Substitutions in a helical minibinder directed at a MarR family regulator

A glycine near the end of a target helix leaves a patch of backbone uncovered by any side chain, just ahead of a proline-containing loop. The target is a DNA-binding MarR family transcriptional regulator from Actinomycetes, or possibly one domain of it. All structures and binding outcomes described here are computational predictions, and none comes from an assay.

Target sequence: MADAARLGELLMAASRLFSQRGTAAFGEHGLSPARVRLLTTVGSAPRLKMAEAASAMGVTARAVTPLVDALESEGLLTRHPDPADRRATRLDLTPAGTEALVTIEQLQSSVSAQIFSTLSTSEQAELERLLAKFVSSKA

Starting sequence of the 80-residue minibinder: SKEILKKALDIFIDEYEKTGNIHEAAEKALEYLTDAENEVKDQKAKSAILLMRIAIKNGVLSGHSYERIKERMEERVKNA

A model of the two together, with the target as the first chain:
């Protein structure tokens, strides 16, 4: 009778568990959750507009600027003026930024393996199928 | 590495045209890309493959349309 409500509560708890474990693992590599999100977002498309990156992260361009400044100063990304719109800035990863994404993916895989270790292979496959069905239908 | 990315794009398109299912198309393209990444030795090729995998995964998980995901993959092929 409360199966959908209970499922929602469990998904939120799982999300918090992933966030806690991921934050700890990334923190050991100097990667905050916000920095991971920005690097992954910029990595998803070449020459991504700064406004598009902010939108994908659910924040304003003003809120994303300090993160871009920090990552650029660390040599992980570069900004370029948009030749078609001089008020717009586009972002690309450096080779070091791409290496950071390799590390992020490895850490995410390790965290996921640890969290799902109590599920059998067949249970993981069924959970994946069900979650993919749910995520795909909410476009 | 441009050839690898083009093939992944073709796999994505072909599977989507066959099934109408973005998730299945992405899975097949990602499987190819993962296998290719394990076979190549050049770090620039590995990085290009990684970036395409991220474009596909991010697009699917963000609920992007087939056309938008295809467009992102095409951008990666062009810039490879």
């Amino acid at each position: 009778m409360a199966d959908a409500a209970r499922l929602g509560e469990l998904l939120m708890a799982a999300s918090r568990l992933f966030s806690q474990r991921g934050t700890a693992a990334f923190g050991e590599h100097g990667l905050s959750p916000a920095r991971v999100r920005l690097l992954t977002t910029v990595g998803s498309a070449p020459r991504l507009k700064m406004a598009e990156a902010a939108s994908a992260m659910g924040v304003t361009a003003r809120a994303v600027t300090p993160l871009v400044d920090a990552l650029e100063s660390e040599g992980l990304l570069t900004r370029h003026p948009d030749p078609a719109d001089r008020r717009a800035t586009r972002l690309d990863l450096t080779p070091a930024g791409t290496e950071a994404l390799v590390t992020i993916e490895q850490l995410q895989s390790s965290v996921s393996a640890q969290i799902f270790s109590t599920l059998s292979t067949s249970e993981q496959a069924e959970l994946e199928r069900l979650l993919a069905k749910f995520v795909s239908s909410k476009a | 590495s441009k050839e690898i990315l083009k093939k992944a794009l073709d796999i994505f398109i072909d599977e989507y045209e066959k099934t109408g299912n973005i998730h299945e198309a992405a899975e097949k393209a990602l499987e190819y890309l993962t296998d290719a990444e394990n076979e190549v030795k050049d770090q620039k090729a590995k990085s290009a493959i990684l970036l395409m995998r991220i474009a596909i995964k991010n697009g699917v998980l963000s609920g992007h349309s087939y056309e938008r995901i295809k467009e992102r993959m095409e951008e990666r092929v062009k810039n490879a």

The glycine is target Gly43, and the loop runs from Ala45 to Leu48. The binder's third helix lies across Gly43 and Ser44 and reaches the target helix bearing Leu101, Val102 and Glu105. Its fourth helix covers the loop, and its second approaches the target's C-terminal helix. Each design carries binder substitutions chosen by a script and is compared with the current lead, initially the starting sequence.

Modeling suggests that, upon p.Arg76Tyr, the binder loses much of its affinity. Arg76, in the fourth helix, hydrogen-bonds to the backbone of target Gly43 and rests against Ala45 and Pro46. The variant has no reliable placement on the target, so its contacts cannot explain the loss. The starting sequence remains the current lead.

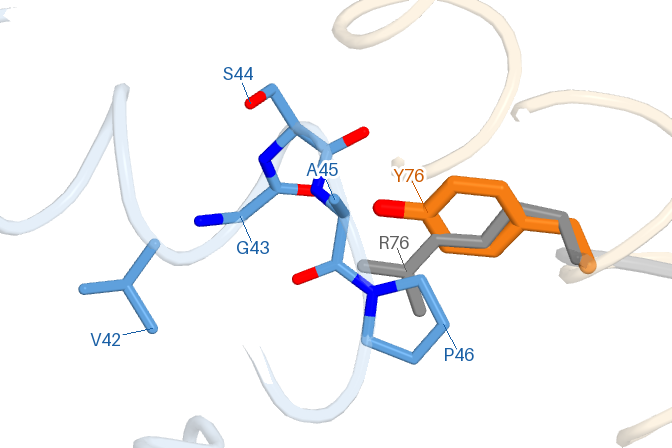
The p.Arg76Tyr variant is overlaid on the earlier pose near target Gly43 to Pro46, with the old side chain gray, the new one orange and target residues blue. Throughout, dashed lines are the polar contacts of just the one model drawn; the text counts only contacts that most of the models share.

The predicted grip of the variant with p.His23Trp and p.Ser47Gln tightens. In the second helix, histidine lies against target Ala132, whereas the larger tryptophan meets Val135 and Ser136. In the third, glutamine settles against target Thr98, which serine only grazes. Either longer reach could account for the gain, and both substitutions enter the current lead.

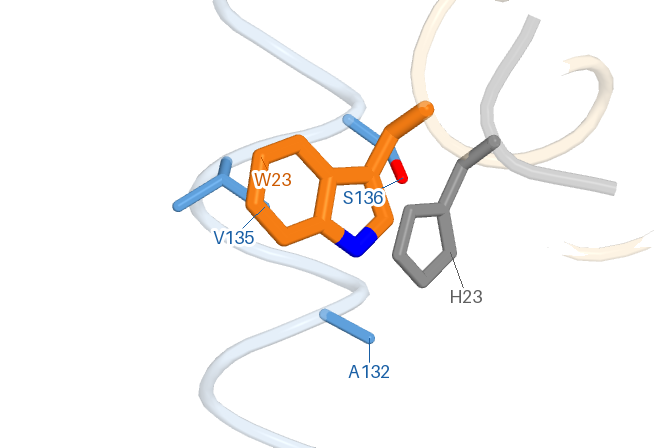
The p.His23Trp substitution is shown with target Ala132, Val135 and Ser136.

According to the structural model, p.Ile54Met with p.Arg76Tyr decreases binding. Position 54, in the third helix, trades target Gly43 and Ser44 for Thr40 and Leu101. Tyr76 hydrogen-bonds to the backbone of target Gly43 and Ala45 and still covers the loop. Methionine may fit less well than a compact side chain, but the effects are not separated. Neither substitution is retained from this design.

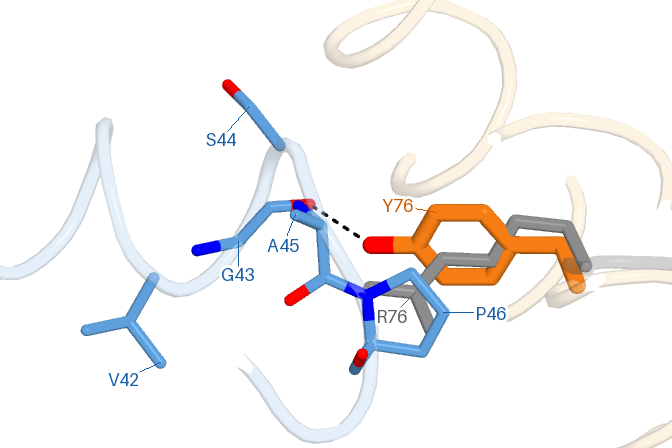
The p.Arg76Tyr substitution is shown beside target Gly43, Ser44, Ala45 and Pro46.

Upon p.Leu50Thr and p.Arg76Tyr, the binder gains predicted affinity. Leu50, in the third helix, only skims the target helix, while the smaller threonine sits against Thr98. Tyrosine preserves arginine's contacts, and binder Gln47 gains hydrogen bonds to target Thr98 and the backbone of Leu93 and Thr94. A smaller residue may let the helices seat differently, and the value of Tyr76 appears to depend on its surroundings. This design becomes the current lead.

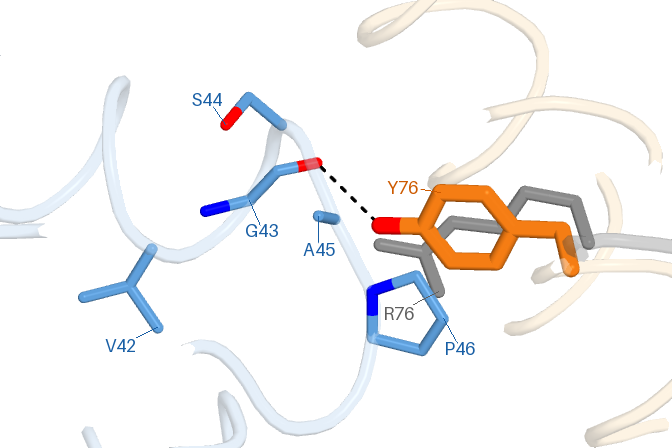
The p.Arg76Tyr substitution appears against the target segment from Val42 to Pro46.

The modeled grip of the variant with p.Ile54Thr and p.Ser62Asn tightens. Isoleucine by now touches only target Leu101, whereas threonine also meets Thr40 and Gly43. Binder Gln47 redirects its hydrogen bonds to target Glu99 and the Pro95 backbone. Position 62 has no persistent target contact before or after, which makes Thr54 the likelier cause, though it is not isolated. Both substitutions are carried forward.

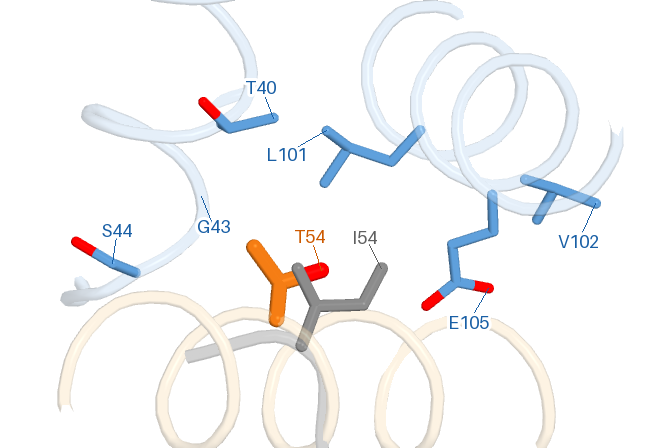
The p.Ile54Thr substitution is shown among target Thr40, Gly43, Ser44 and Leu101.

In the model, p.Thr50Arg with p.Glu75Leu greatly decreases binding. Thr50 fits against target Thr98 and Val102, and Glu75, in the fourth helix, against Pro46. No dependable arrangement emerges for the variant. Arginine may be too long for the space threonine occupies, although leucine could also contribute. The current lead stands.

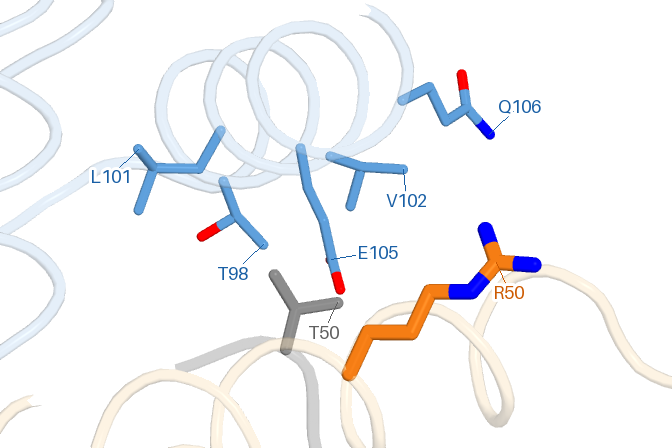
The p.Thr50Arg substitution is shown with target Thr98, Leu101, Val102 and Glu105.

Modeling suggests a large loss of affinity upon p.Glu27Arg and p.Leu51Ser, and the pair is discarded. Glu27, in the second helix, lies near the like charge of target Glu128, so arginine could in principle relieve repulsion. Serine, however, removes the hydrophobic side chain with which the third helix covers target Gly43 and Thr98. That may outweigh any benefit, but the variant's position is too uncertain to tell.

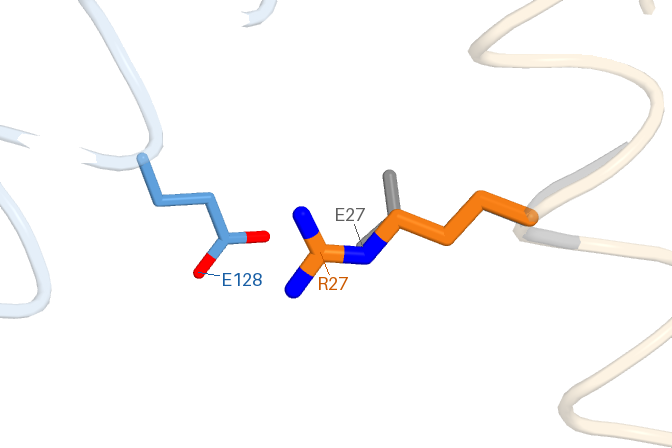
The p.Glu27Arg variant is overlaid on the earlier pose beside target Glu128.

The predicted grip of the variant with p.Thr50Ser and p.Leu51Phe loosens sharply. Both original residues lean on target Thr98, and the model cannot place their replacements with confidence. Serine lacks threonine's methyl group and phenylalanine is bulkier than leucine, suggesting a gap, crowding or both. The current lead is unchanged.

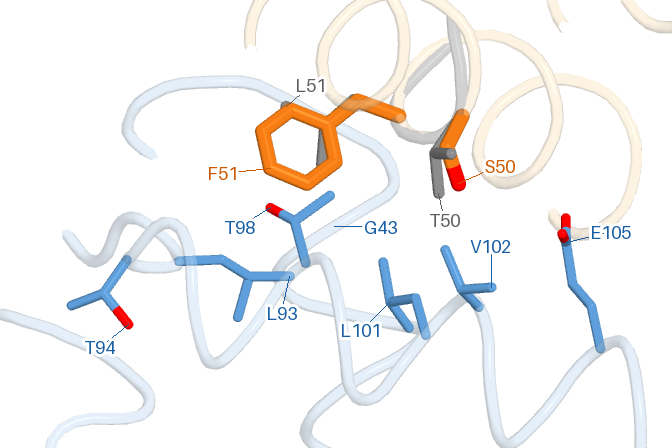
The p.Thr50Ser and p.Leu51Phe substitutions are overlaid on the earlier pose near target Gly43, Thr98 and Leu101.

According to the model, p.Ala55Gly with p.Glu75Gln greatly decreases binding, and neither is kept. Ala55, in the third helix, touches target Ser44, and Glu75 touches Pro46, but the variant finds no convincing position. Glycine removes a methyl group and tends to destabilize helices, while glutamine removes a charge. Either might be responsible.

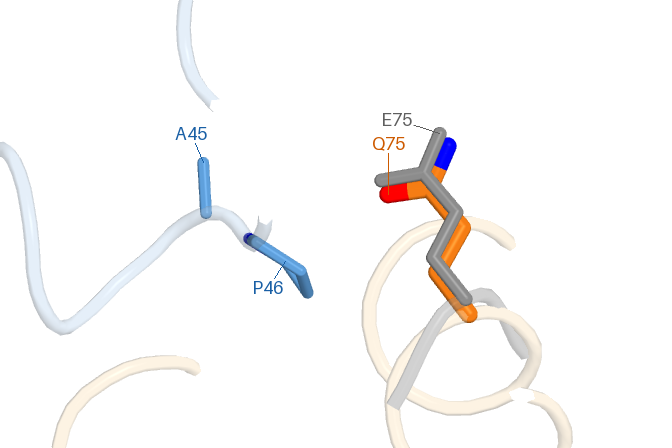
The p.Glu75Gln substitution is shown beside target Ala45 and Pro46.

Upon p.Trp23Arg and p.Thr54Met, the binder loses computed affinity. Arginine makes no lasting contact where tryptophan covers target Val135 and Ser136. Methionine leaves target Thr40 and Gly43, lying against Leu101 and Glu105 instead, and the binder shifts so that its Gln47 loses target Pro95. Met54 again accompanies a decline, though never alone. The current lead is retained.

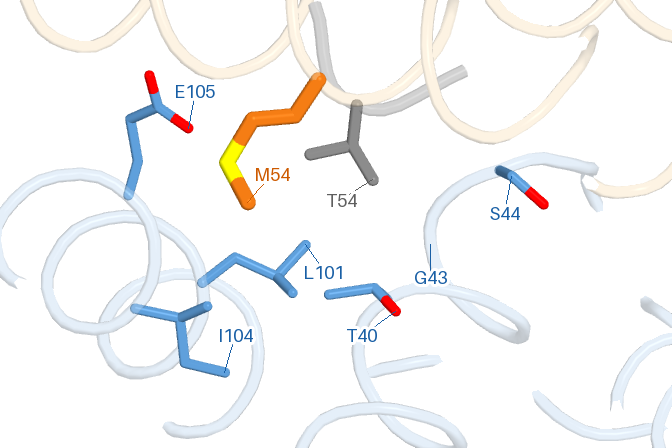
The p.Thr54Met substitution is shown with target Thr40, Gly43, Leu101 and Glu105.

The modeled grip of the variant with p.Ala55His and p.Asn79Ile loosens greatly. Histidine adds a hydrogen bond to the backbone of target Ser44, and isoleucine, in the fourth helix, keeps asparagine's contact with Pro46. Yet binder Thr54 loses target Thr40 and Gly43, suggesting that the ring props the helices apart. The pair is set aside.

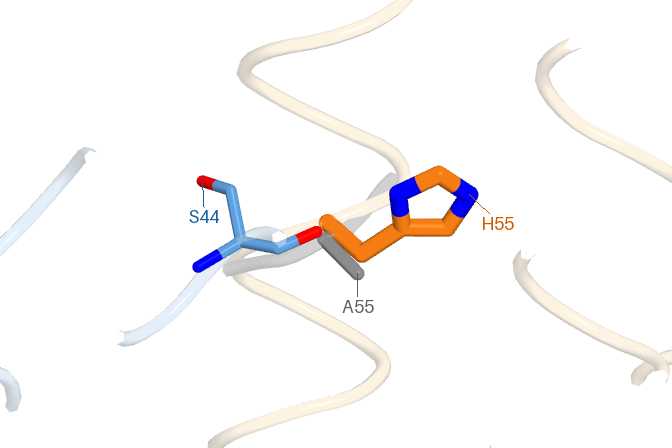
The p.Ala55His substitution is shown next to target Ser44.

The structural model indicates that p.Gln47Asn with p.Arg72Tyr decreases binding. Asparagine, a methylene shorter, still touches target Thr98 but loses the hydrogen bonds to Pro95 and Glu99. Tyr72, in the fourth helix, adds target Pro46 to arginine's contact with Ala45, while binder Tyr76 loses its packing against Ser44 and Ala45. Either disturbance could matter, and the current lead stays.

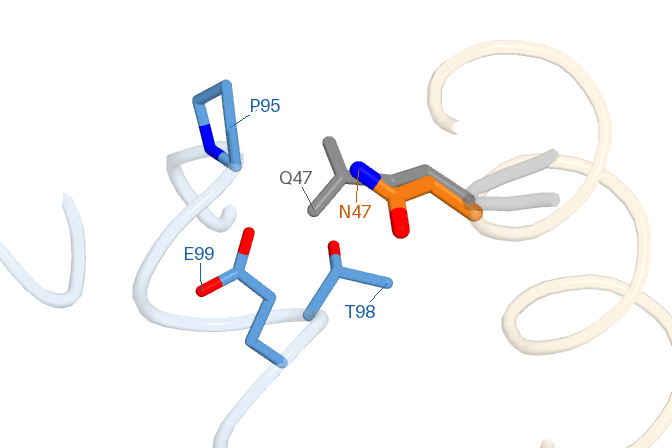
The p.Gln47Asn substitution is shown with target Pro95, Thr98 and Glu99.

Modeling suggests that, upon p.Gln47Lys alone, the binder loses much of its affinity. Lysine keeps only the contact with target Thr98 and forms no salt bridge to nearby Glu99. Together with the asparagine design, this implies that the position needs both glutamine's reach and its amide. Gln47 is kept.

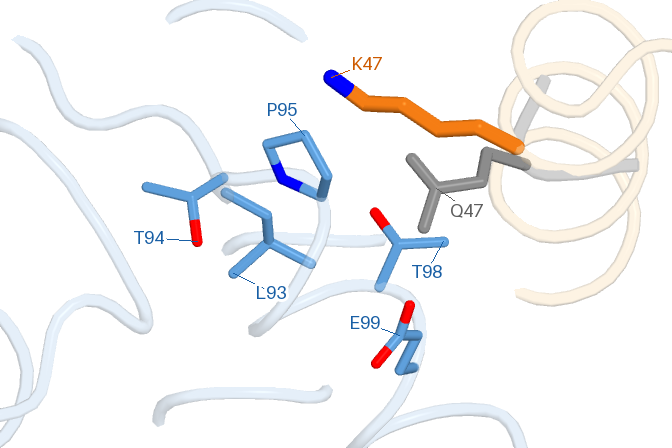
The p.Gln47Lys substitution is shown near target Pro95, Thr98 and Glu99.

The predicted grip of the variant with p.Leu51Glu and p.Ala55Leu loosens severely, and no credible complex results. Glutamate would put a charge where leucine covers target Gly43 and Thr98, and the new leucine would add bulk against Ser44. Both are plausible penalties in a closely fitted region. Neither is adopted.

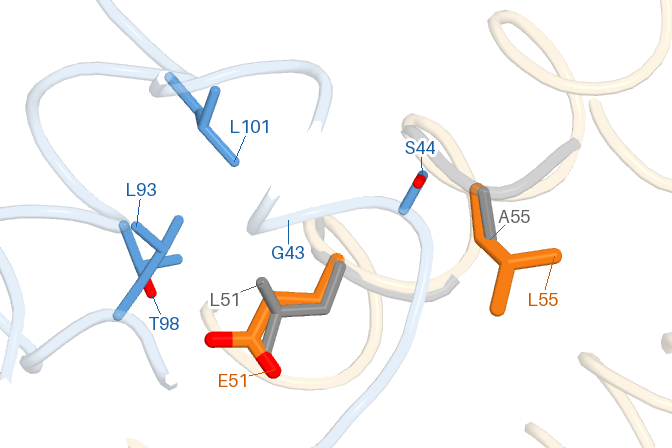
The p.Leu51Glu and p.Ala55Leu substitutions are overlaid on the earlier pose near target Gly43, Ser44 and Thr98.

According to the model, p.Thr50Asp with p.Leu51His greatly decreases binding. The original pair covers target Gly43, Thr98 and Val102, whereas the variant has no well-defined position. Burying a carboxylate and a polar ring on this largely nonpolar surface would probably be costly. The current lead persists.

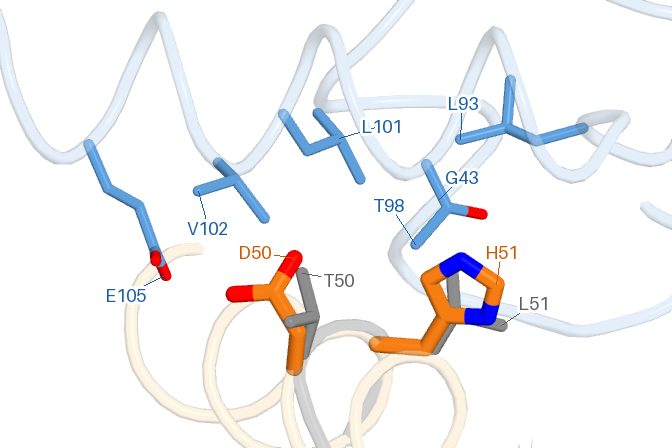
The p.Thr50Asp and p.Leu51His substitutions are overlaid on the earlier pose near target Gly43, Thr98 and Val102.

Upon p.Leu51Arg and p.Tyr76Leu, predicted affinity falls steeply, and the design is dropped. Arg51 hydrogen-bonds to the backbone of target Gly43 and Ala45 and forms a salt bridge with Asp92. Leu76, however, keeps only target Pro46 and cannot supply tyrosine's hydrogen bond, while binder Thr54 loses target Gly43 and binder Asn58 loses its packing against Ser44. The new polar contacts apparently fail to compensate for the poorer fit.

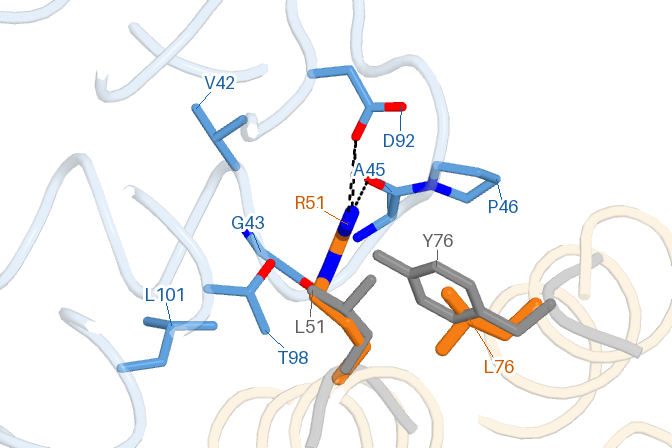
The p.Leu51Arg and p.Tyr76Leu substitutions are shown with target Gly43, Ala45, Pro46 and Asp92.

The modeled grip of the p.Asn79Glu variant tightens. Glutamate keeps asparagine's contact with target Pro46 and adds a salt bridge to Arg47. Elsewhere, binder Thr50 gains target Leu101, and binder Asn58 loses a hydrogen bond to Ser44. The gain belongs to this single substitution and probably reflects the charge pairing. It joins the current lead.

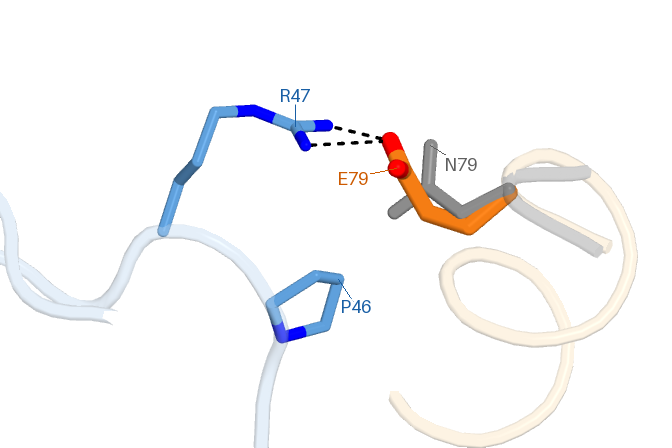
The p.Asn79Glu substitution is shown beside target Pro46 and Arg47.

This design is the best overall, with a confidently modeled interface and far stronger predicted binding than the starting sequence. It carries p.His23Trp, p.Ser47Gln, p.Leu50Thr, p.Ile54Thr, p.Ser62Asn, p.Arg76Tyr and p.Asn79Glu.

Final sequence: SKEILKKALDIFIDEYEKTGNIWEAAEKALEYLTDAENEVKDQKAKQAITLMRTAIKNGVLNGHSYERIKERMEEYVKEA

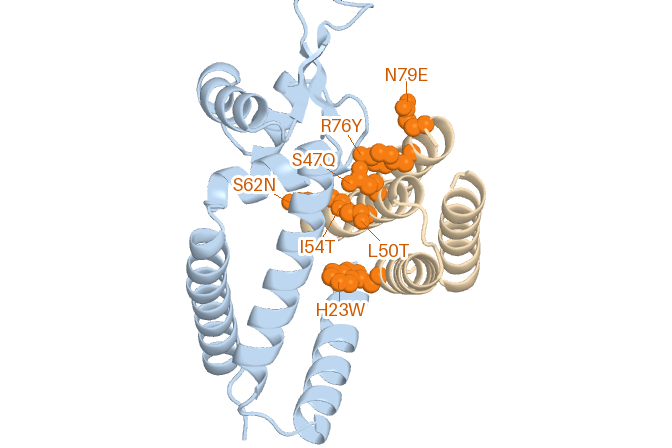
The final complex is shown with the target pale blue, the binder pale orange and side chains that differ from the start as orange spheres.

The predictions favor a closely fitted third helix, with compact threonines at binder positions 50 and 54, leucine at 51 and alanine at 55 covering target Thr40, Gly43, Ser44, Thr98, Leu101 and Val102. Binder Gln47 supplies hydrogen bonds to target Pro95 and Glu99, while binder Arg53 and Lys57, never varied, pair with target Glu105. At the target loop, the predictions favor a hydrogen-bond donor at binder position 76 for the Gly43 backbone, with tyrosine suitable in the later background, and glutamate at 79 facing target Arg47. Binder Trp23 adds hydrophobic contact with target Val135. They disfavor shortening Gln47 or replacing its amide, placing bulk or charge at positions 50, 51, 54 and 55, and trimming away the packing at 50, 51 or 55, although most of this evidence comes from paired substitutions.